# Fitting a helical minibinder to a putative pre-16S rRNA nuclease

An arginine sits beside an isoleucine on one helix of the putative pre-16S rRNA nuclease from Latescibacteria bacterium, placing a positive charge at the edge of a hydrophobic surface. A three-helix minibinder of 66 residues is modelled across this site. All structures and binding outcomes here are computed predictions, with no measurements behind them.

Target sequence: MRRLSSDSPIWAMQRILAVDYGRRRIGLAVSDPLGLTSQGLDSLVVSSREEALRRLCDLIRRWGVVEILLGLPLRTDGREGPEAQEVRDFGEKLAARSGVRVTFWDERLTSREALRALHDMGKELRDRKEEVDRISATLLLQGYLASRSPGGGKE

Starting binder: NKKERIKKIFQKYGYKDVNEFFDKFEEIQKKREEKGSEEEVRKETQEFLKEMYKLLKEVKKVLEEQ

Co-folded model of the target and the binder:
Amino acid sequence: MRRLSSDSPIWAMQRILAVDYGRRRIGLAVSDPLGLTSQGLDSLVVSSREEALRRLCDLIRRWGVVEILLGLPLRTDGREGPEAQEVRDFGEKLAARSGVRVTFWDERLTSREALRALHDMGKELRDRKEEVDRISATLLLQGYLASRSPGGGKE
Amino acid sequence: NKKERIKKIFQKYGYKDVNEFFDKFEEIQKKREEKGSEEEVRKETQEFLKEMYKLLKEVKKVLEEQ
């Protein structure tokens, strides 16, 4: 990165962090400074919720994150199950710990289940867990960014 | 045979198989990481992600069938 001015342009510090939460693996992506595209990051492999919260808060601070997008794993009919509740509980703790707004975003449009199924079908794909995590988080964030373009809504 | 139908979806989008799809995603991510501020790379990224979204939506539909 070329040196920014000493009072860094505000656009360089307004990133959205997308989080595809899992108990052991957490997929991550950040928006570019202009909020136009998403960039996948290395996933986190964690042993506990506390570790996940601590490491996410570190990332939030380091990237200058102003909004957290947390994927909400809805059932195909749109209803929430136990997995979605676990994510909501995590999101509440993350918001409280980080001081950053958490937005829950419908994962059905990102085809997380399709990515997982693709990963499981191919013998050569079994070792691509990092890429699955990165793709899932990237698509989650990109869908959100697209919904926020000038003119507003998801439609 | 869902597996064969899914392979045909990838071929419809110009990928030999799912591995080539993952490889292309990683290529785009590296280009974005290196030159992400360039308008051409940004547009390429957006177009690829739109196509990927459509592809995965078709795959999801096959997986949800009984």

Each round mutates the running best, which is initially the starting binder.

## The central helix and its flanks

Round 1, F10->V + F25->M: predicted to be a neutral change. Valine only grazes target L118, where the ring packed. Methionine keeps target I135 but trades R134 and T138 for L115. New packing by binder K7 and F21 may compensate. The starting design stays.

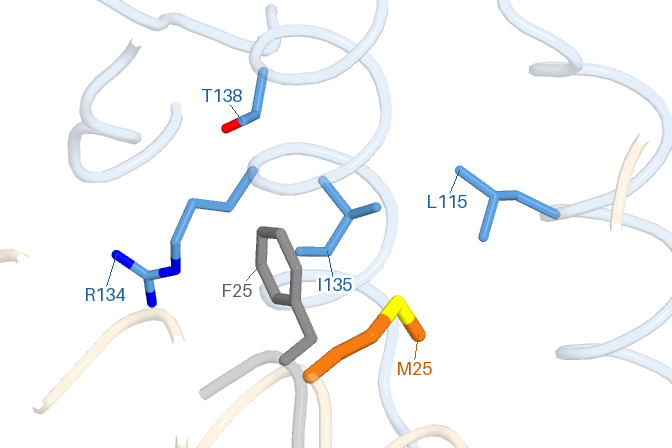
F25->M with target L115, R134, I135 and T138; the old side chain is gray, the new one orange and target residues blue. Here and below, any dashes link polar atoms that lie close in one sampled model; only those that persist from model to model count as bonds in the text.

In round 2, the binder with F25->E + R32->N is expected to bind more avidly than the running best. Glutamate retains packing against target I135 and forms a salt bridge with R134. Asparagine gives up a salt bridge to target D32 and a hydrogen bond to T37, merely brushing Q39. Neither mutation can be credited alone, and both carry forward.

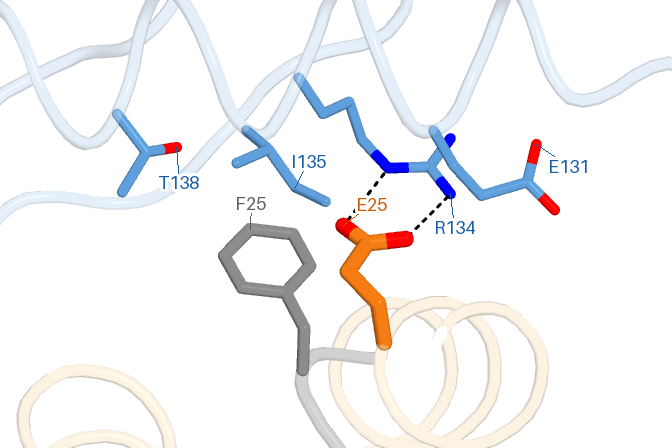
F25->E with target E131, R134, I135 and T138.

Following K3->E in round 3, predicted binding is greatly reduced, and no reliable complex emerges. The lysine hardly reaches target M121, so its contacts do not explain the damage from reversing its charge.

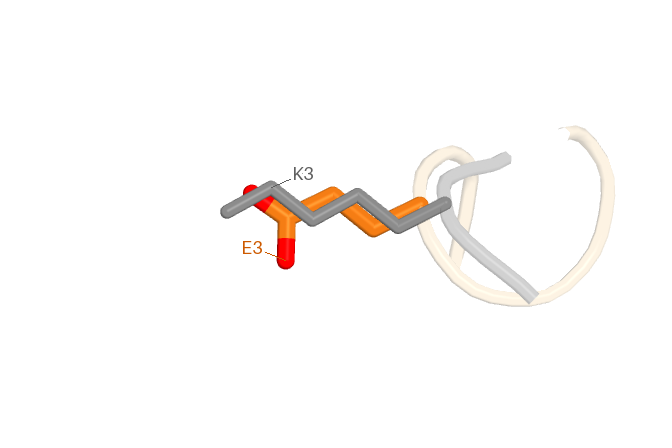
K3->E, with no target residue near enough to draw.

Round 4, F21->Q + E33->V: predicted to be a far worse binder, with no dependable placement. Binder F21 rests against target I135, while binder E33 lies near the like charge of target D42. Losing a hydrophobic ring may outweigh any relief from repulsion, and valine also favors helices less than glutamate does.

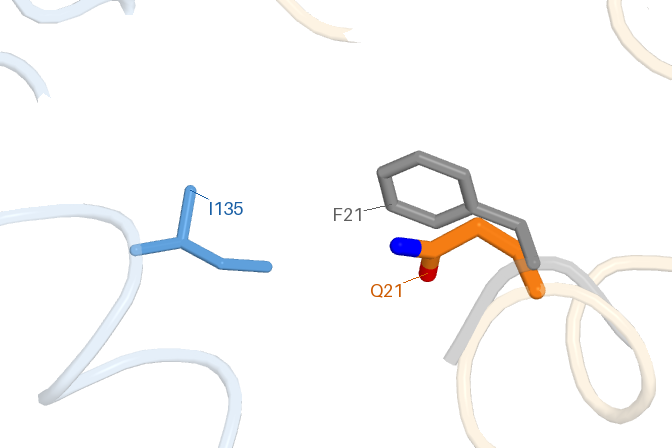
F21->Q laid onto the earlier pose, with target I135.

## Along the second and third helices

In round 5, the binder with L49->F + V59->L is expected to bind less avidly than the running best. Phenylalanine keeps target T138 and adds Q142, while leucine keeps target L118 but loses A114. The larger side chains may fit less comfortably despite the added contact.

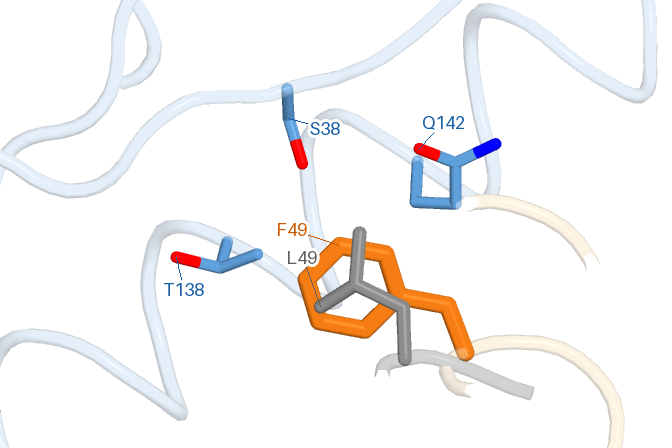
L49->F with target S38, T138 and Q142.

Following E25->Q + Q46->M in round 6, predicted binding falls sharply and the pose becomes uncertain. Glutamine cannot reproduce the salt bridge to target R134, and methionine replaces a polar side chain lying against target T37. Either could contribute.

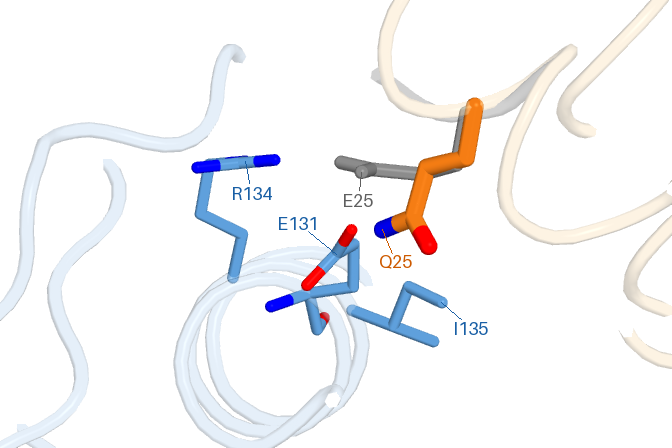
E25->Q laid onto the earlier pose, with target E131, R134 and I135.

Round 7, V18->P + E26->S: computed to be roughly neutral, and not kept. Proline packs against target L125 instead of L118 and M121. Serine loses a salt bridge to target R126 but replaces a like-charge approach to E131 with a hydrogen bond, so the effects may cancel.

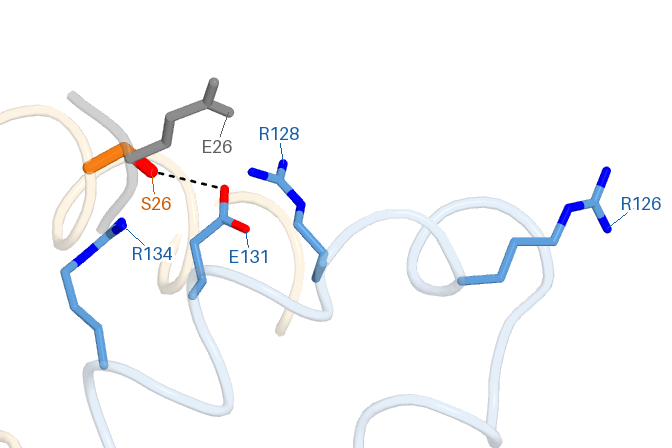
E26->S with target R126, R128, E131 and R134.

In round 8, the binder with V59->S + L63->V is expected to bind far less avidly, and cannot be placed with confidence. Binder V59 covers target A114 and L118, and binder L63 covers target A114 and A117. Because alanines project so little, smaller or more polar partners may leave this patch poorly covered.

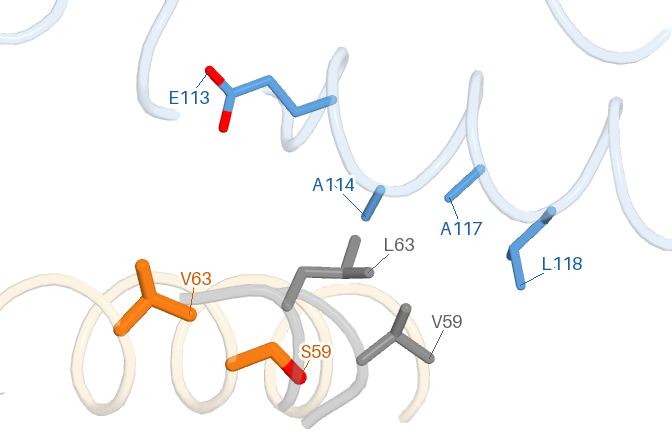
V59->S + L63->V laid onto the earlier pose, with target E113, A114, A117 and L118.

Following E25->F + N32->K in round 9, predicted binding is reduced. The ring exchanges the salt bridge for packing against target R134, I135 and T138, and lysine hydrogen-bonds to target T37. Binder V18, N19 and F21 each lose some packing, but the pair does not reveal which mutation is responsible.

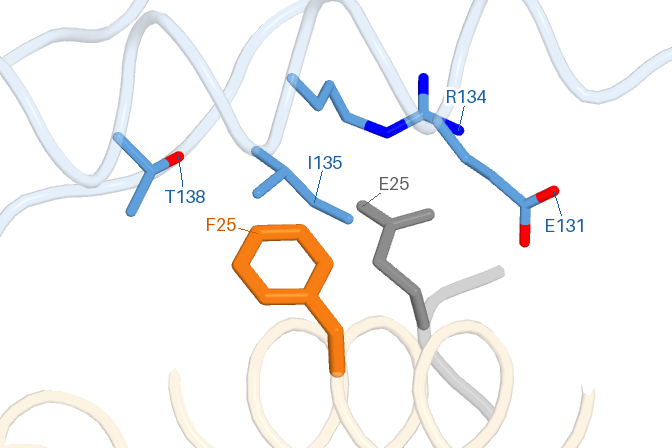
E25->F with target E131, R134, I135 and T138.

## Around target L118

Round 10, K3->R + F22->V: predicted to be a worse binder. Arginine packs against target M121, which lysine only grazed. Valine retains the ring's contacts with target R128, E131 and I135 but loses L118, H119 and V132. An underfilled hydrophobic site is a plausible cause.

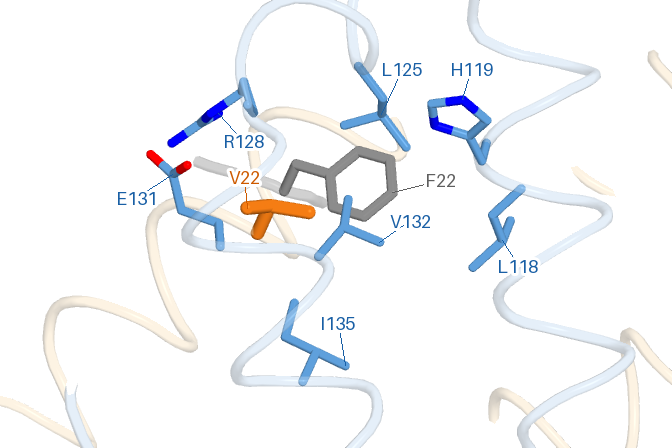
F22->V with target L118, H119, L125, R128, E131, V132 and I135.

In round 11, the binder with K3->E + F22->M is expected to bind far less avidly, with no trustworthy pose. Methionine replaces the same broadly packed ring, but K3->E alone already produces such a drop, so the methionine cannot be judged.

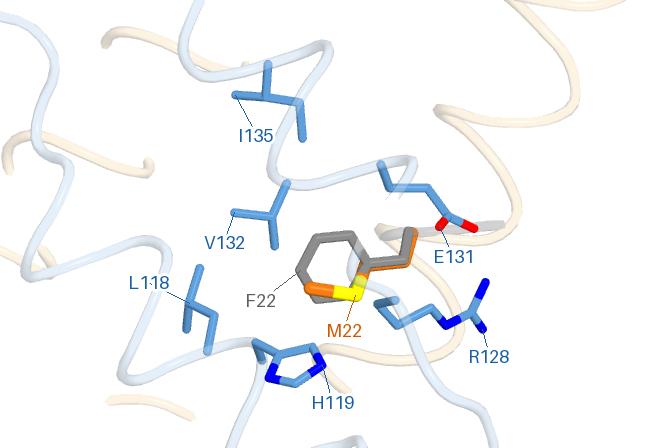
F22->M laid onto the earlier pose, with target L118, H119, R128, E131, V132 and I135.

Following F10->L + K60->Q in round 12, predicted binding is greatly enhanced. Leucine preserves the contact with target L118. Where lysine hydrogen-bonded to the backbone of target R108, glutamine packs against target E113 and hydrogen-bonds to both it and the A114 backbone. An amide, able to donate and accept hydrogen bonds, may suit this helix, although its effect is not isolated. Both mutations join the running best.

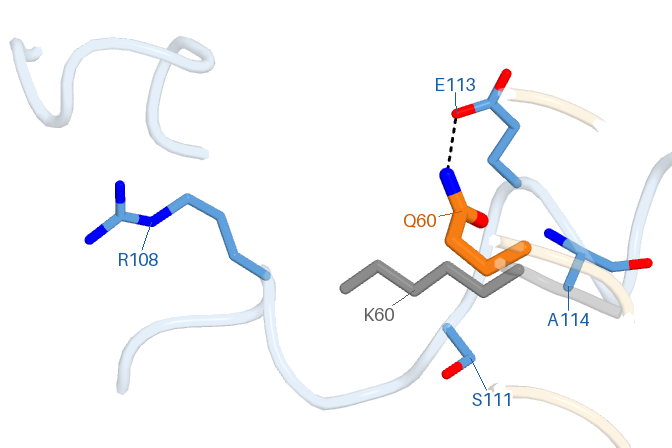
K60->Q with target R108, S111, E113 and A114.

## Around target R134

Round 13, V18->T + E25->K: predicted to be a worse binder. Threonine still meets target L118 and M121, but brings a hydroxyl to nonpolar neighbors. Lysine keeps target I135 while forfeiting the salt bridge to R134. Either chemical mismatch could account for the decline.

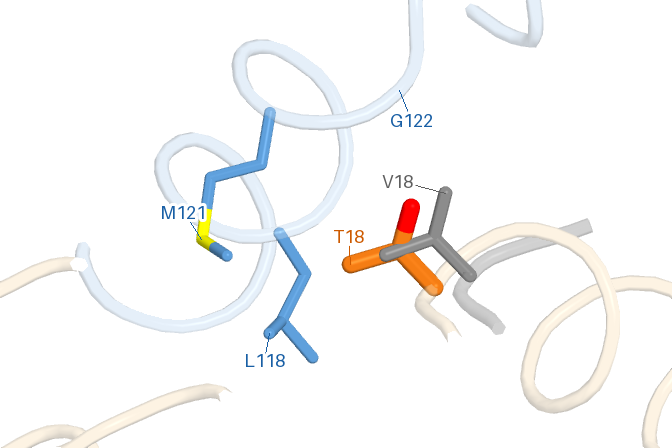
V18->T with target L118, M121 and G122.

In round 14, the binder with E25->F is expected to bind more avidly than the running best, and replaces it. The ring spreads over target R134, I135 and T138, while binder E26 takes over the salt bridge to R134. The gain probably comes from giving that arginine both a packing surface and a countercharge. In hindsight, this points to R32->N in round 2 and against N32->K in round 9, though the backgrounds differ.

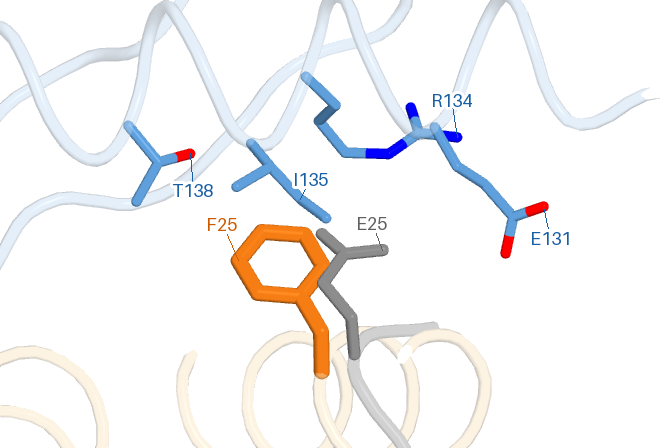
E25->F with target E131, R134, I135 and T138.

Following K3->V + E26->Y in round 15, predicted binding is reduced. Valine scarcely reaches target M121, against which lysine now packs, and tyrosine finds no stable partner. Losing that packing and the salt bridge to target R134 seems to cost more than is gained by removing a like charge near target E131.

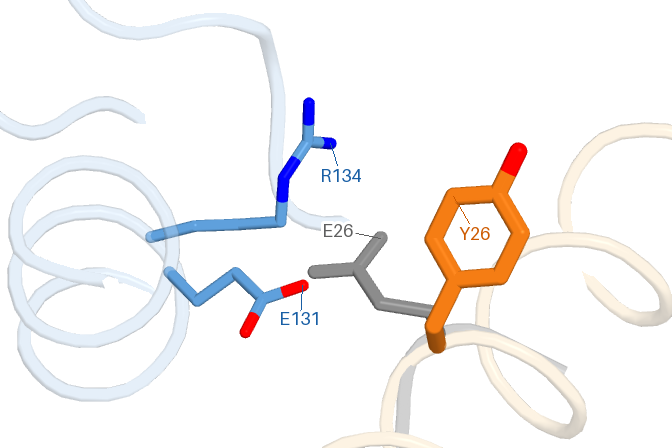
E26->Y with target E131 and R134.

## The third helix and its neighbors

Round 16, K7->H + L63->N: predicted to be about neutral, and not kept. Histidine loosens the contact with target M121. Asparagine only skims target E113 and A117, where leucine packed against both and A114. These peripheral contacts appear dispensable in this background.

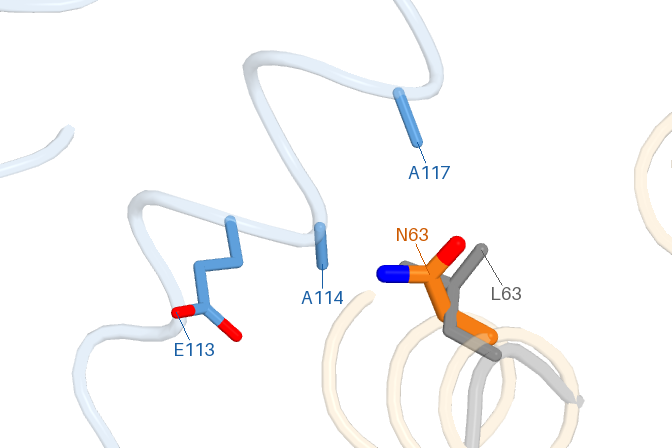
L63->N with target E113, A114 and A117.

In round 17, the binder with R42->S + L55->Y is expected to bind far less avidly. Arginine's packing against target T37 gives way to glancing contacts with L36 and T37. Tyrosine makes no lasting contact, where leucine brushed target L118. Such modest changes do not readily explain so large a loss.

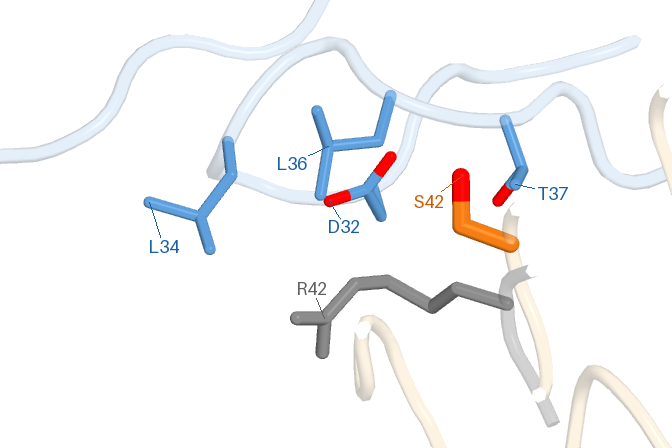
R42->S with target D32, L34, L36 and T37.

Following F25->Y + L56->I in round 18, predicted binding is reduced. Tyrosine keeps the ring's packing and adds a hydrogen bond to target T138. Isoleucine retains target L115 but exchanges S111 and A114 for L139. Its branching near the backbone, or the cost of burying tyrosine's hydroxyl, may outweigh the new bond.

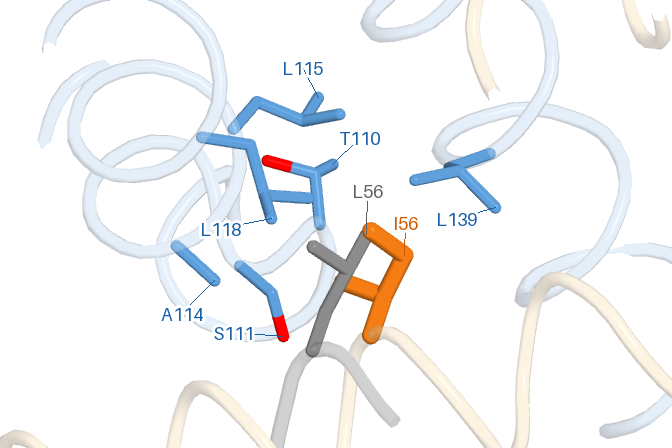
L56->I with target T110, S111, A114, L115, L118 and L139.

## The whole interface

The best design overall comes from round 14 and is predicted to bind far better than the start. It carries F10->L + R32->N + K60->Q, with its original F25 restored.

Final binder: NKKERIKKILQKYGYKDVNEFFDKFEEIQKKNEEKGSEEEVRKETQEFLKEMYKLLKEVQKVLEEQ

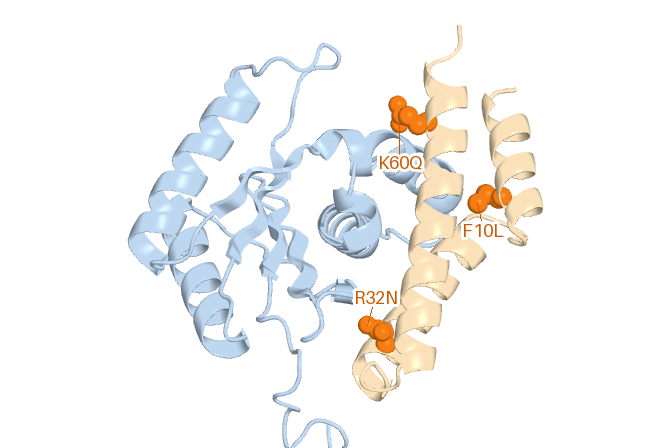
The final complex, with the target pale blue, the binder pale orange and side chains that differ from the start as orange spheres.

The predictions favor a hydrophobic center. Binder F21 and F22 cover target L115, L118, V132 and I135, supported by aliphatic side chains at binder positions 10, 18, 49, 56 and 59. Target R134 is best served by phenylalanine at binder position 25 with glutamate at 26. Toward the edges, neutral amides are favored: binder Q60 against target E113, and binder N32, which in the final model hydrogen-bonds to target T37 and Q39.

The clearest thing to avoid is glutamate at binder position 3. Paired mutations also argue, less directly, against shrinking binder F22 or R42, making positions 21 or 59 polar, placing lysine at 25 or 32, and adding bulk at 49, 55 or 59.